Fitting a minibinder to an acyl-CoA thioesterase

An exposed β-strand offers a binder backbone hydrogen bonds, but water offers them too. A binder has to pair with the strand while also accommodating the greasy, polar and charged side chains around it. That was the problem posed by this acyl-CoA thioesterase from Alphaproteobacteria, where the site combined strands with a neighboring helical surface.

Target sequence: MSQSPTEHNTPHKPAHKPPHKPRHKPRAKTRDAFRHFVACDTRWRDNDRYGHLNNAIYYELFDSAINQLLLENDLLDFASGAHVFLVASSGCDYFSELAYPQKLEVGLAITRLGNSSVTYDLGLFKQGADTAAANGFFVHVHVARDGYRPSPITDKGRAVFGNLLVTNSPA

Starting binder, 65 residues: SYIRVRIRLTRRDGRWAFIVEIYDDGRLYVEPVYIDDDHDFYFRTVEYRDRDGRLRTIHVLLRLR

Folding the sequences together gives this model.
């Protein structure tokens, strides 16, 4: 004999969806999940009043590592390029706290390369640690600067991103 | 204590907006942030109340391009 739920209609919920929580949290990725590493610095002001990196700094470090890759390969002309990479989505899972003056690295890999889109997978590591303190992703769409119409990723871009594409993601 | 943030760019009401989703201790908080497409990135503060009613603040980088 089961207990009855409320016999009346379910209470009206606001328009927002209830959370979809996995039964367990995602596991932090290890260094072997990534194909490219960028050393990065922090500054004293990156710490919040409790002595840890502000959440926005994690995104800044990921964003900088991606843009460094693009600039080094002539895939980004900020001032005059006819195309840009639009950031369609991004995310970050925070596993452990980081702080200035720890030495950090961003691990980077490509997990999807479409006609006009590329997905970066990212990890933020303390120097010497094998397990990421945070994992992130960015989805770029290659678009015309005016109007943001999707445009195919260039052959040069495909070659660069292809060299970073992972086919076996660690668990 | 597990925090997950998701940010997506969309068009909403004829404007560009970032939809900021925060998963905090299994609860979802959602905030749209409208932009005028006049900067390559934006810094914003997102406020929400946690399950205990405490005001929480998270700082986000909203990278447009």
């Amino acid at each position: 004999m089961s207990q009855s739920p409320t016999e009346h209609n379910t209470p009206h919920k606001p328009a927002h969806k209830p959370p979809h929580k996995p039964r367990h949290k995602p596991r932090a990725k290890t260094r072997d999940a990534f194909r490219h590493f960028v050393a990065c610095d922090t500054r004293w002001r990156d710490n919040d009043r409790y002595g840890h990196l502000n959440n926005a700094i994690y995104y800044e470090l990921f964003d900088s590592a991606i843009n460094q890759l693009l600039l080094e390969n002539d895939l980004l002309d900020f001032a005059s390029g006819a195309h840009v990479f639009l950031v369609a989505s991004s995310g970050c899972d925070y596993f452990s706290e980081l702080a200035y003056p720890q030495k950090l690295e961003v691990g980077l890999a490509i997990t999807r390369l479409g006609n006009s889109s590329v997905t970066y997978d990212l990890g933020l590591f303390k120097q010497g640690a094998d397990t990421a303190a945070a994992n992130g992703f960015f989805v770029h769409v290659h678009v015309a600067r005016d109007g943001y119409r999707p445009s195919p990723i260039t052959d040069k871009g495909r070659a660069v991103f292809g060299n970073l594409l992972v086919t076996n993601s660690p668990a | 204590s597990y925090i997950r943030v998701r940010i997506r760019l969309t068009r909403r009401d004829g404007r560009w907006a970032f939809i900021v989703e925060i998963y905090d201790d299994g609860r979802l908080y959602v905030e749209p942030v409208y932009i005028d497409d006049d900067h390559d990135f934006y810094f914003r503060t997102v406020e929400y109340r946690d399950r205990d009613g405490r005001l929480r603040t998270i700082h986000v980088l909203l990278r447009l391009r």

Every structure and outcome here came from computation, with no assay behind it.

In the starting model, the binder's first strand paired with the target's backbone from Ala88 to Tyr94. Its fifth strand lay against the target's Asn54 to Asp63, and its tail reached the target's Leu86, Val87 and Tyr148. Each step edited the best design so far, called the reference, and was compared with it.

The first step combined Val5→Thr, in the binder's first strand, with Ile58→Val, in its fifth. The modelled interface was plausibly more stable. Threonine kept valine's backbone pairing with the target's Cys92 and its packing on Tyr94, and added a hydrogen bond to the target's Tyr59. It has nearly valine's shape, so it can bring a hydroxyl into a strand with little disturbance. The binder's Val58 touched the target's Asn55, as isoleucine had. The new bond was an appealing explanation, but neither edit was tested alone. Both were carried forward in the new reference.

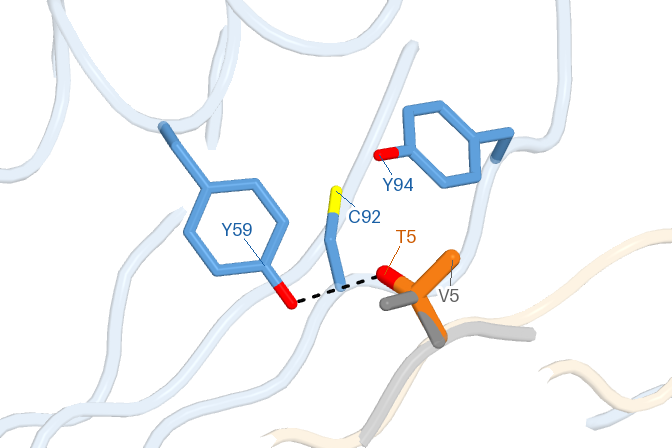
Val5→Thr beside the target's Tyr59, Cys92 and Tyr94, with the old side chain gray, the new one orange and target residues blue. These views use one predicted model apiece and draw its polar contacts as dashes; the text goes by what most predictions agree on, which may be fewer bonds.

Carrying Phe43→Arg in its fourth strand, the binder was predicted to attach about as firmly as the reference. The ring had rested on the target's Ala56 and Glu60, whereas arginine formed a salt bridge with Glu60. The binder also shifted, and its Asp37 lost contact with the target's Tyr148. The new charge pair brought no net benefit, and the edit was dropped.

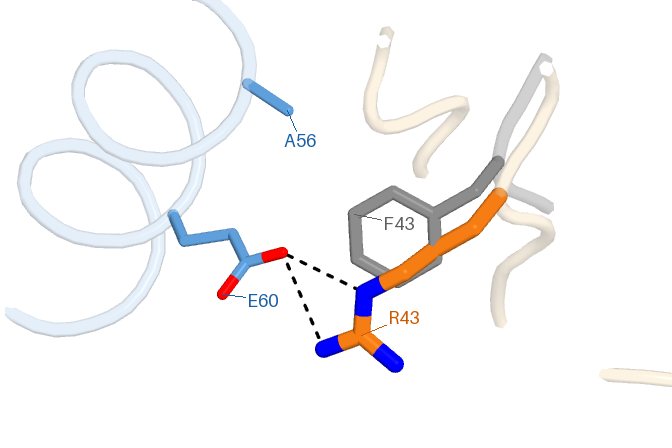
Phe43→Arg near the target's Ala56 and Glu60.

Following Arg4→Tyr and His59→Ile, the target was expected to be bound far worse. In the binder's first strand, tyrosine still touched the target's Asp93 and also reached Phe137, but it removed a positive charge beside that acid. In the fifth strand, isoleucine kept the backbone bond to the target's Ala56 and packed on it, while losing histidine's contact with Asn54. The binder moved and again lost its Asp37 link to the target's Tyr148. Either edit could have been responsible, and neither was kept.

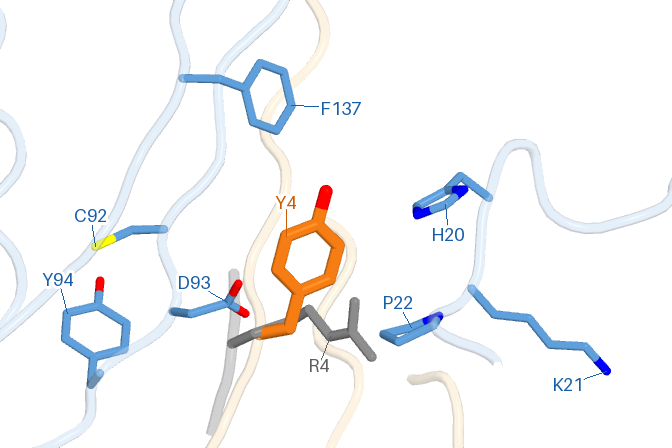
Arg4→Tyr with the target's Cys92, Asp93, Tyr94 and Phe137.

After Arg6→Met and Leu61→Met, the predicted interface was far less stable, and the model could not place the binder reliably. The binder's Arg6 had formed a salt bridge with the target's Asp93 and lain against Phe137, while its Leu61 had packed on the target's Tyr59, Glu60 and Asp63. Methionine can neither form a salt bridge nor copy leucine's branched shape, so both edits were suspects. The reference stood.

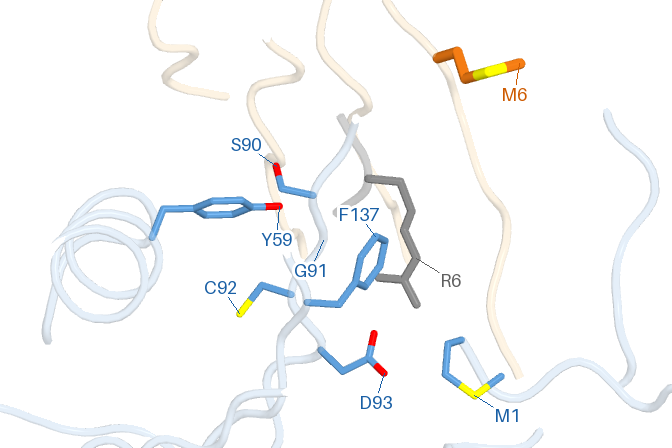
Arg6→Met, laid onto the earlier design's pose, near the target's Cys92, Asp93 and Phe137.

With Gly26→Pro in a loop, the binder was expected to hold on with about equal firmness. Glycine had made no lasting target contact, and proline only grazed the target's Lys21. As the binder shifted, its Tyr23 met the target's Lys21 and Pro22 and its His59 hydrogen-bonded to the target's Asn54, while its Asp37 left the target's Tyr148. These exchanges apparently evened out, and glycine stayed.

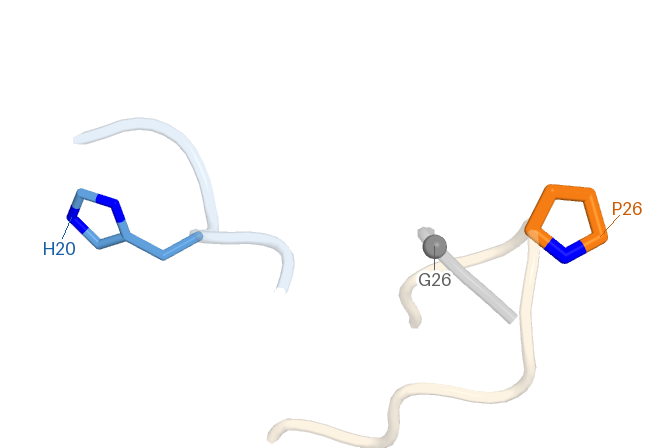
Gly26→Pro with the target's His20.

Following Phe43→Glu, predicted binding was about as good as the reference's. The binder settled differently, giving up the ring's packing on the target's Ala56 and Glu60 and placing a negative charge near Glu60. Since neither attraction nor repulsion had mattered much here, the position was probably exposed enough for water to screen a charge. Phenylalanine remained.

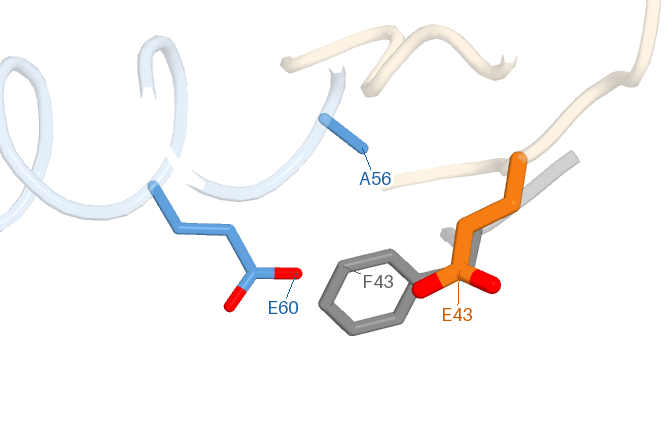
Phe43→Glu near the target's Ala56 and Glu60.

The computed interface after Arg27→His was plausibly as stable as before. Neither side chain at this position in the binder's third strand touched the target consistently, so there was little to gain or lose. The edit was set aside.

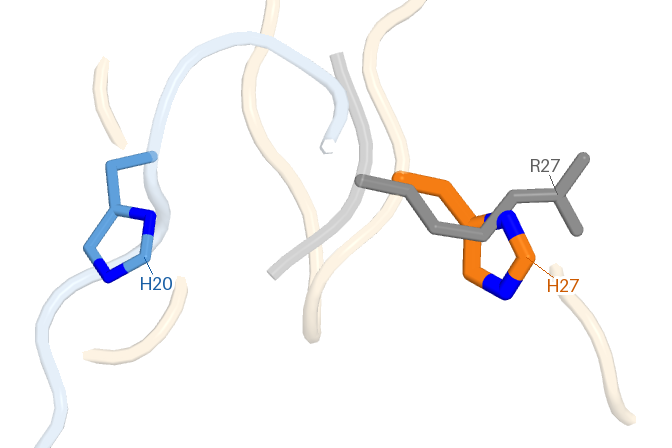
Arg27→His with the target's His20.

Carrying Tyr2→Phe and Arg4→Lys, the binder was predicted to attach with much the same firmness. Its Tyr2 had packed on the target's Lys25 and Pro26, whereas phenylalanine only brushed the target's Tyr94 in a shifted arrangement. Lysine lay against the target's Asp93 as arginine had. The pair preserved an aromatic ring and a positive charge, which may be why it was tolerated, but it was not adopted.

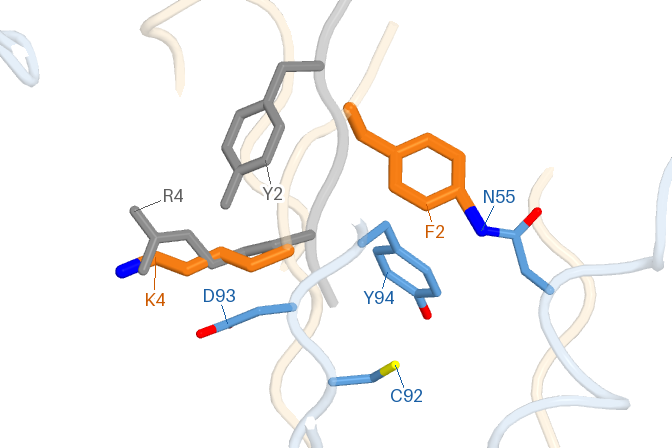
Tyr2→Phe and Arg4→Lys near the target's Asn55, Asp93 and Tyr94, with the old binder laid onto the new pose.

Following Leu64→Arg in the binder's tail, the target was expected to be bound worse. The backbone bond to the target's Val87 survived, but the packing on Leu86 disappeared. In the shifted complex, the binder's Thr5 gained packing on the target's Tyr59, its Asp37 lost the target's Tyr148, and its Arg65 approached the target's like-charged Arg145. A long, charged side chain probably suited this spot less well than compact leucine, which was retained.

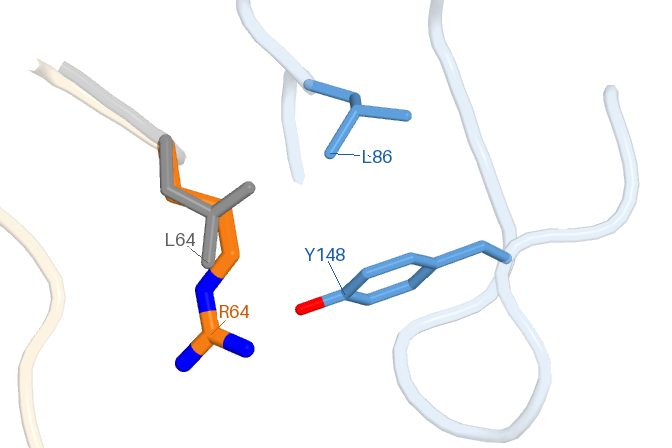
Leu64→Arg beside the target's Leu86 and Tyr148.

After Ile7→His in the binder's first strand, the modelled interface was far less stable. Histidine kept both the packing on the target's Tyr59 and the backbone pairing with Ser90, and even added hydrogen bonds involving the target's Ser89 and Ser90 as the binder moved. The contacts alone did not explain the loss. One inference was that a polar ring paid more for leaving water than those bonds returned. Isoleucine stayed.

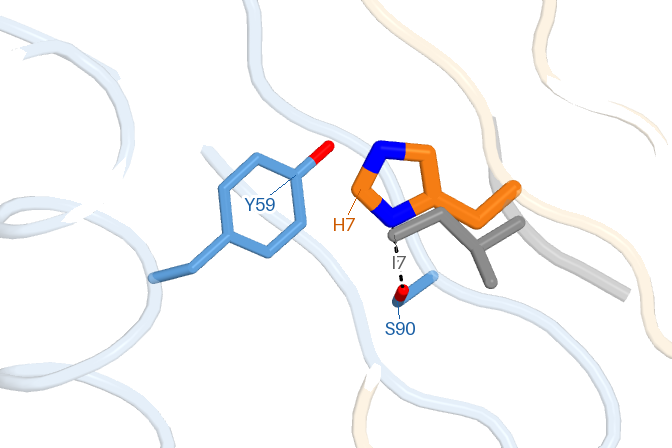
Ile7→His beside the target's Tyr59 and Ser90.

With Leu61→Tyr in its fifth strand, the binder was predicted to attach more firmly. Tyrosine preserved leucine's packing on the target's Tyr59, Glu60 and Asp63, extended it to Ala56, and hydrogen-bonded to Asp63. A broad ring tipped with a hydroxyl seemed well matched to a helical face offering both nonpolar surface and a carboxylate. The binder adjusted, with its Thr5 gaining a backbone-mediated hydrogen bond to the target's Tyr59, although its Arg65 came close to the target's Arg145. This design became the reference.

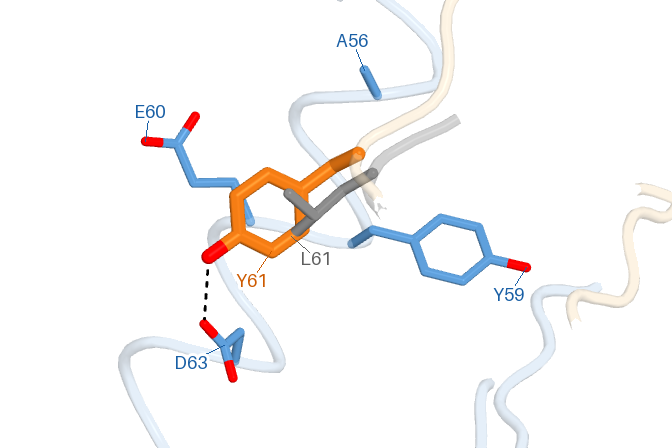
Leu61→Tyr against the target's Ala56, Tyr59, Glu60 and Asp63.

Following His59→Asp, the target was expected to be bound about as well as by the new reference. Aspartate stayed against the target's Asn54 and hydrogen-bonded to it, but the backbone bond to the target's Ala56 was lost. The trade appeared to be roughly even, and histidine was kept.

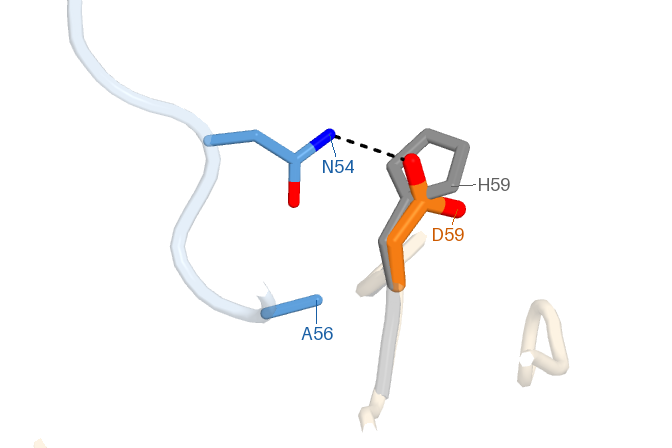
His59→Asp near the target's Asn54 and Ala56.

The predicted interface after Ile7→Arg was far less stable. Like histidine, arginine maintained the contacts with the target's Tyr59 and Ser90 and added a hydrogen bond involving Ser89. Elsewhere, the binder's Asp37 lost its bond to the target's Tyr148, and its Arg63 stopped packing on the target's Val87. The two replacements together suggested that position 7 needed a nonpolar, strand-favoring side chain, and that extra hydrogen bonds were no substitute. The edit was discarded.

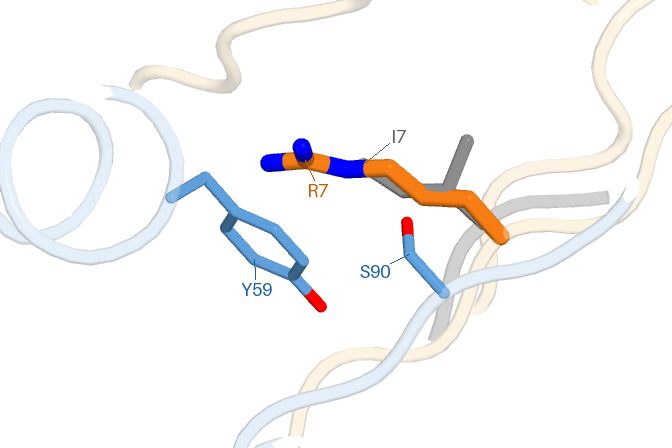
Ile7→Arg beside the target's Tyr59 and Ser90.

Carrying Leu64→Tyr, the binder was expected to attach less firmly. Tyrosine kept the packing on the target's Leu86 and the backbone bond to Val87, and also reached Tyr148. However, the binder shifted and its Asp37 lost the hydrogen bond to that same target tyrosine. Touching Leu86 was evidently not enough. Arginine and tyrosine are both larger and more polar than leucine, so a poorer fit could explain both results. Leucine stayed.

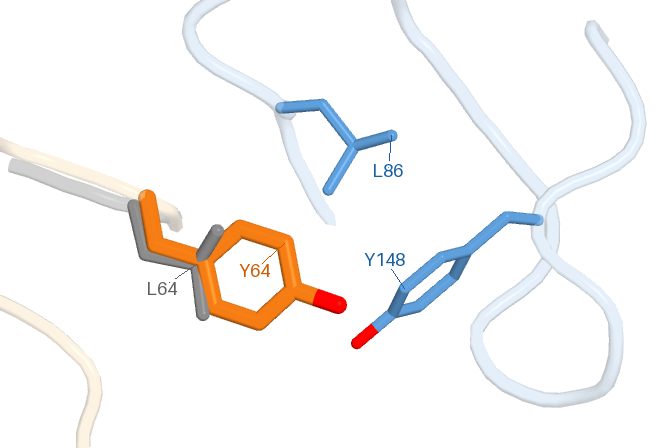
Leu64→Tyr beside the target's Leu86 and Tyr148.

Following Leu28→Asn in the binder's third strand, computed binding was about level with the reference. Leucine had had no regular partner on the target, while asparagine touched the target's Pro19 after a shift. That peripheral contact seemed to count for little, and the edit was not carried forward.

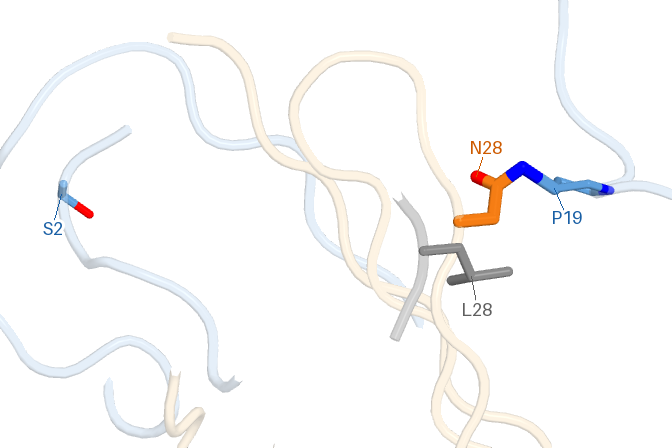
Leu28→Asn with the target's Ser2 and Pro19.

After Arg4→Met and Arg11→Asn, both in the binder's first strand, the modelled interface was far less stable, with no dependable binding arrangement. Arg4 had lain against the target's Asp93, while Arg11 had made no persistent target contact. Both variants that removed the charge at position 4 had fared badly, and the one with lysine had not. That hinted at a need for positive charge, though each had included a second edit. The reference was unchanged.

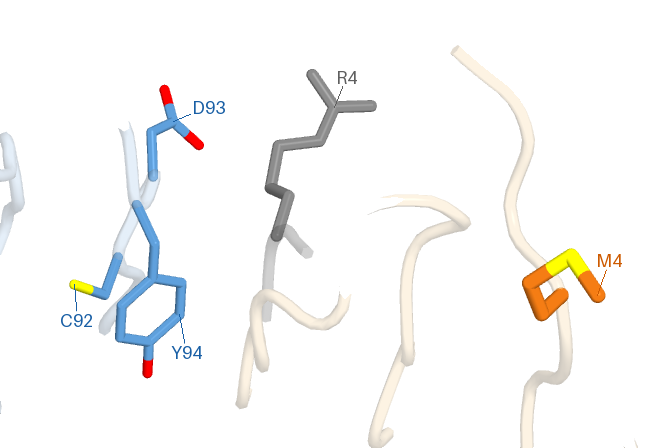
Arg4→Met, laid onto the earlier design's pose, near the target's Cys92, Asp93 and Tyr94.

With Ile19→Val in its second strand, the binder was predicted to hold about as firmly. It moved, but neither residue made sustained contact with the target. Valine favors strands much as isoleucine does, which probably made this an easy exchange. It was not retained.

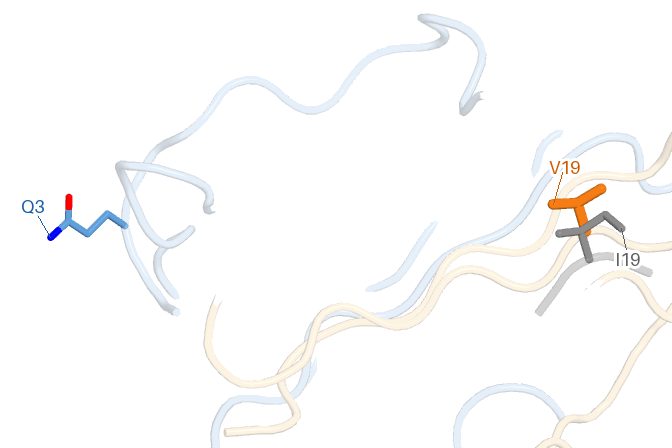
Ile19→Val with the target's Gln3.

Following Ile3→Met and Tyr23→Ser, the target was expected to be bound far worse, and no trustworthy placement emerged. The binder's Ile3 had paired through its backbone with the target's Tyr94, while its Tyr23, in the second strand, had had no stable target contact. Replacing a branched residue and a large ring may have weakened the binder's own sheet, but the two effects could not be separated. Both edits were dropped.

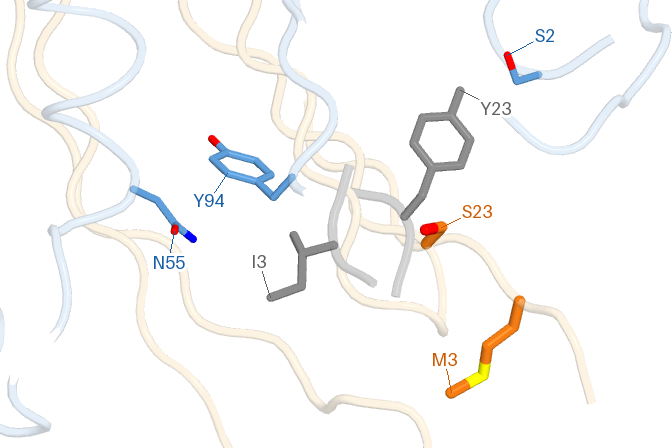
Ile3→Met and Tyr23→Ser, laid onto the earlier design's pose, with the target's Ser2, Asn55 and Tyr94.

The computed interface after Thr10→Tyr and Arg11→Thr was far less stable, and the binder's position was again uncertain. Neither original residue had touched the target consistently, so lost contacts offered no explanation. Both sat just beyond the binder's Leu9, which paired with the target's Ala88, and the edits may have disturbed that end of the strand. Neither was kept.

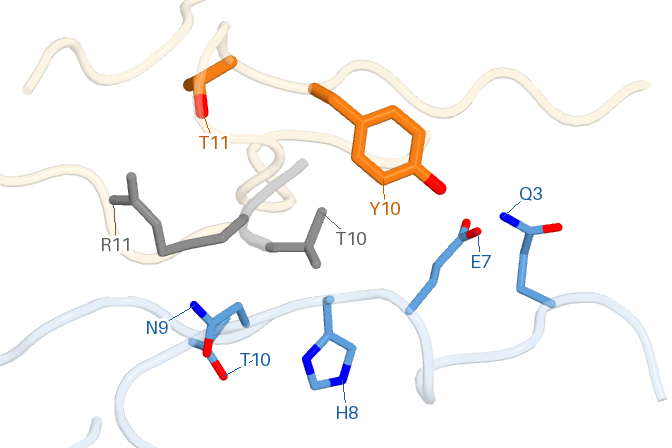
Thr10→Tyr and Arg11→Thr, laid onto the earlier design's pose, with the target's Glu7, His8, Asn9 and Thr10.

The best design overall carried Val5→Thr, Ile58→Val and Leu61→Tyr. It was predicted to bind far better than the starting design, and its interface was modelled with confidence.

Final binder: SYIRTRIRLTRRDGRWAFIVEIYDDGRLYVEPVYIDDDHDFYFRTVEYRDRDGRLRTVHVYLRLR

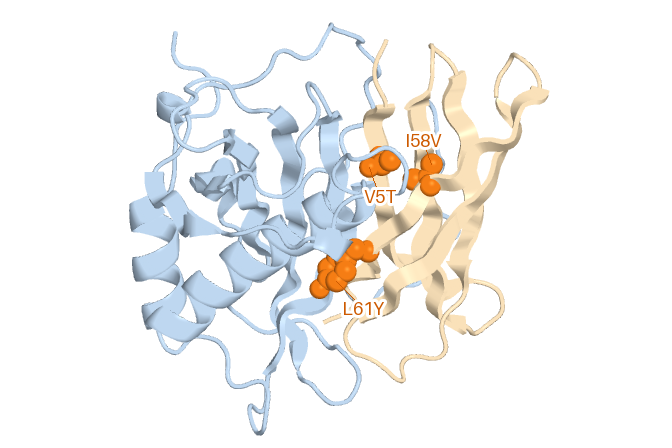
The final complex, with the target pale blue, the binder pale orange and the side chains that differ from the start as orange spheres.

The predictions favored a binder whose first strand paired, through positions 3, 5, 7 and 9, with the target's Tyr94, Cys92, Ser90 and Ala88. Along that strand they favored nonpolar isoleucine at 7 against the target's Tyr59, and retained leucine at 9 against the target's Leu86. Threonine at 5 supplied a hydroxyl to the target's Tyr59, and positive side chains at 4 and 6 sat beside the target's Asp93, though these three positions were only ever edited alongside others.

On the helical side, the clearest predicted gain was tyrosine at binder position 61, covering the target's surface and bonding to its Asp63, which also formed a salt bridge with the binder's Arg63. Position 59 accepted histidine or aspartate beside the target's Asn54, and position 43 tolerated either charge. In the tail, leucine was preferred at 64, against the target's Leu86. The predictions argued against polar or charged replacements at 7 and larger, more polar ones at 64, even when they added contacts, and against assuming that strand residues without target contacts were free to change.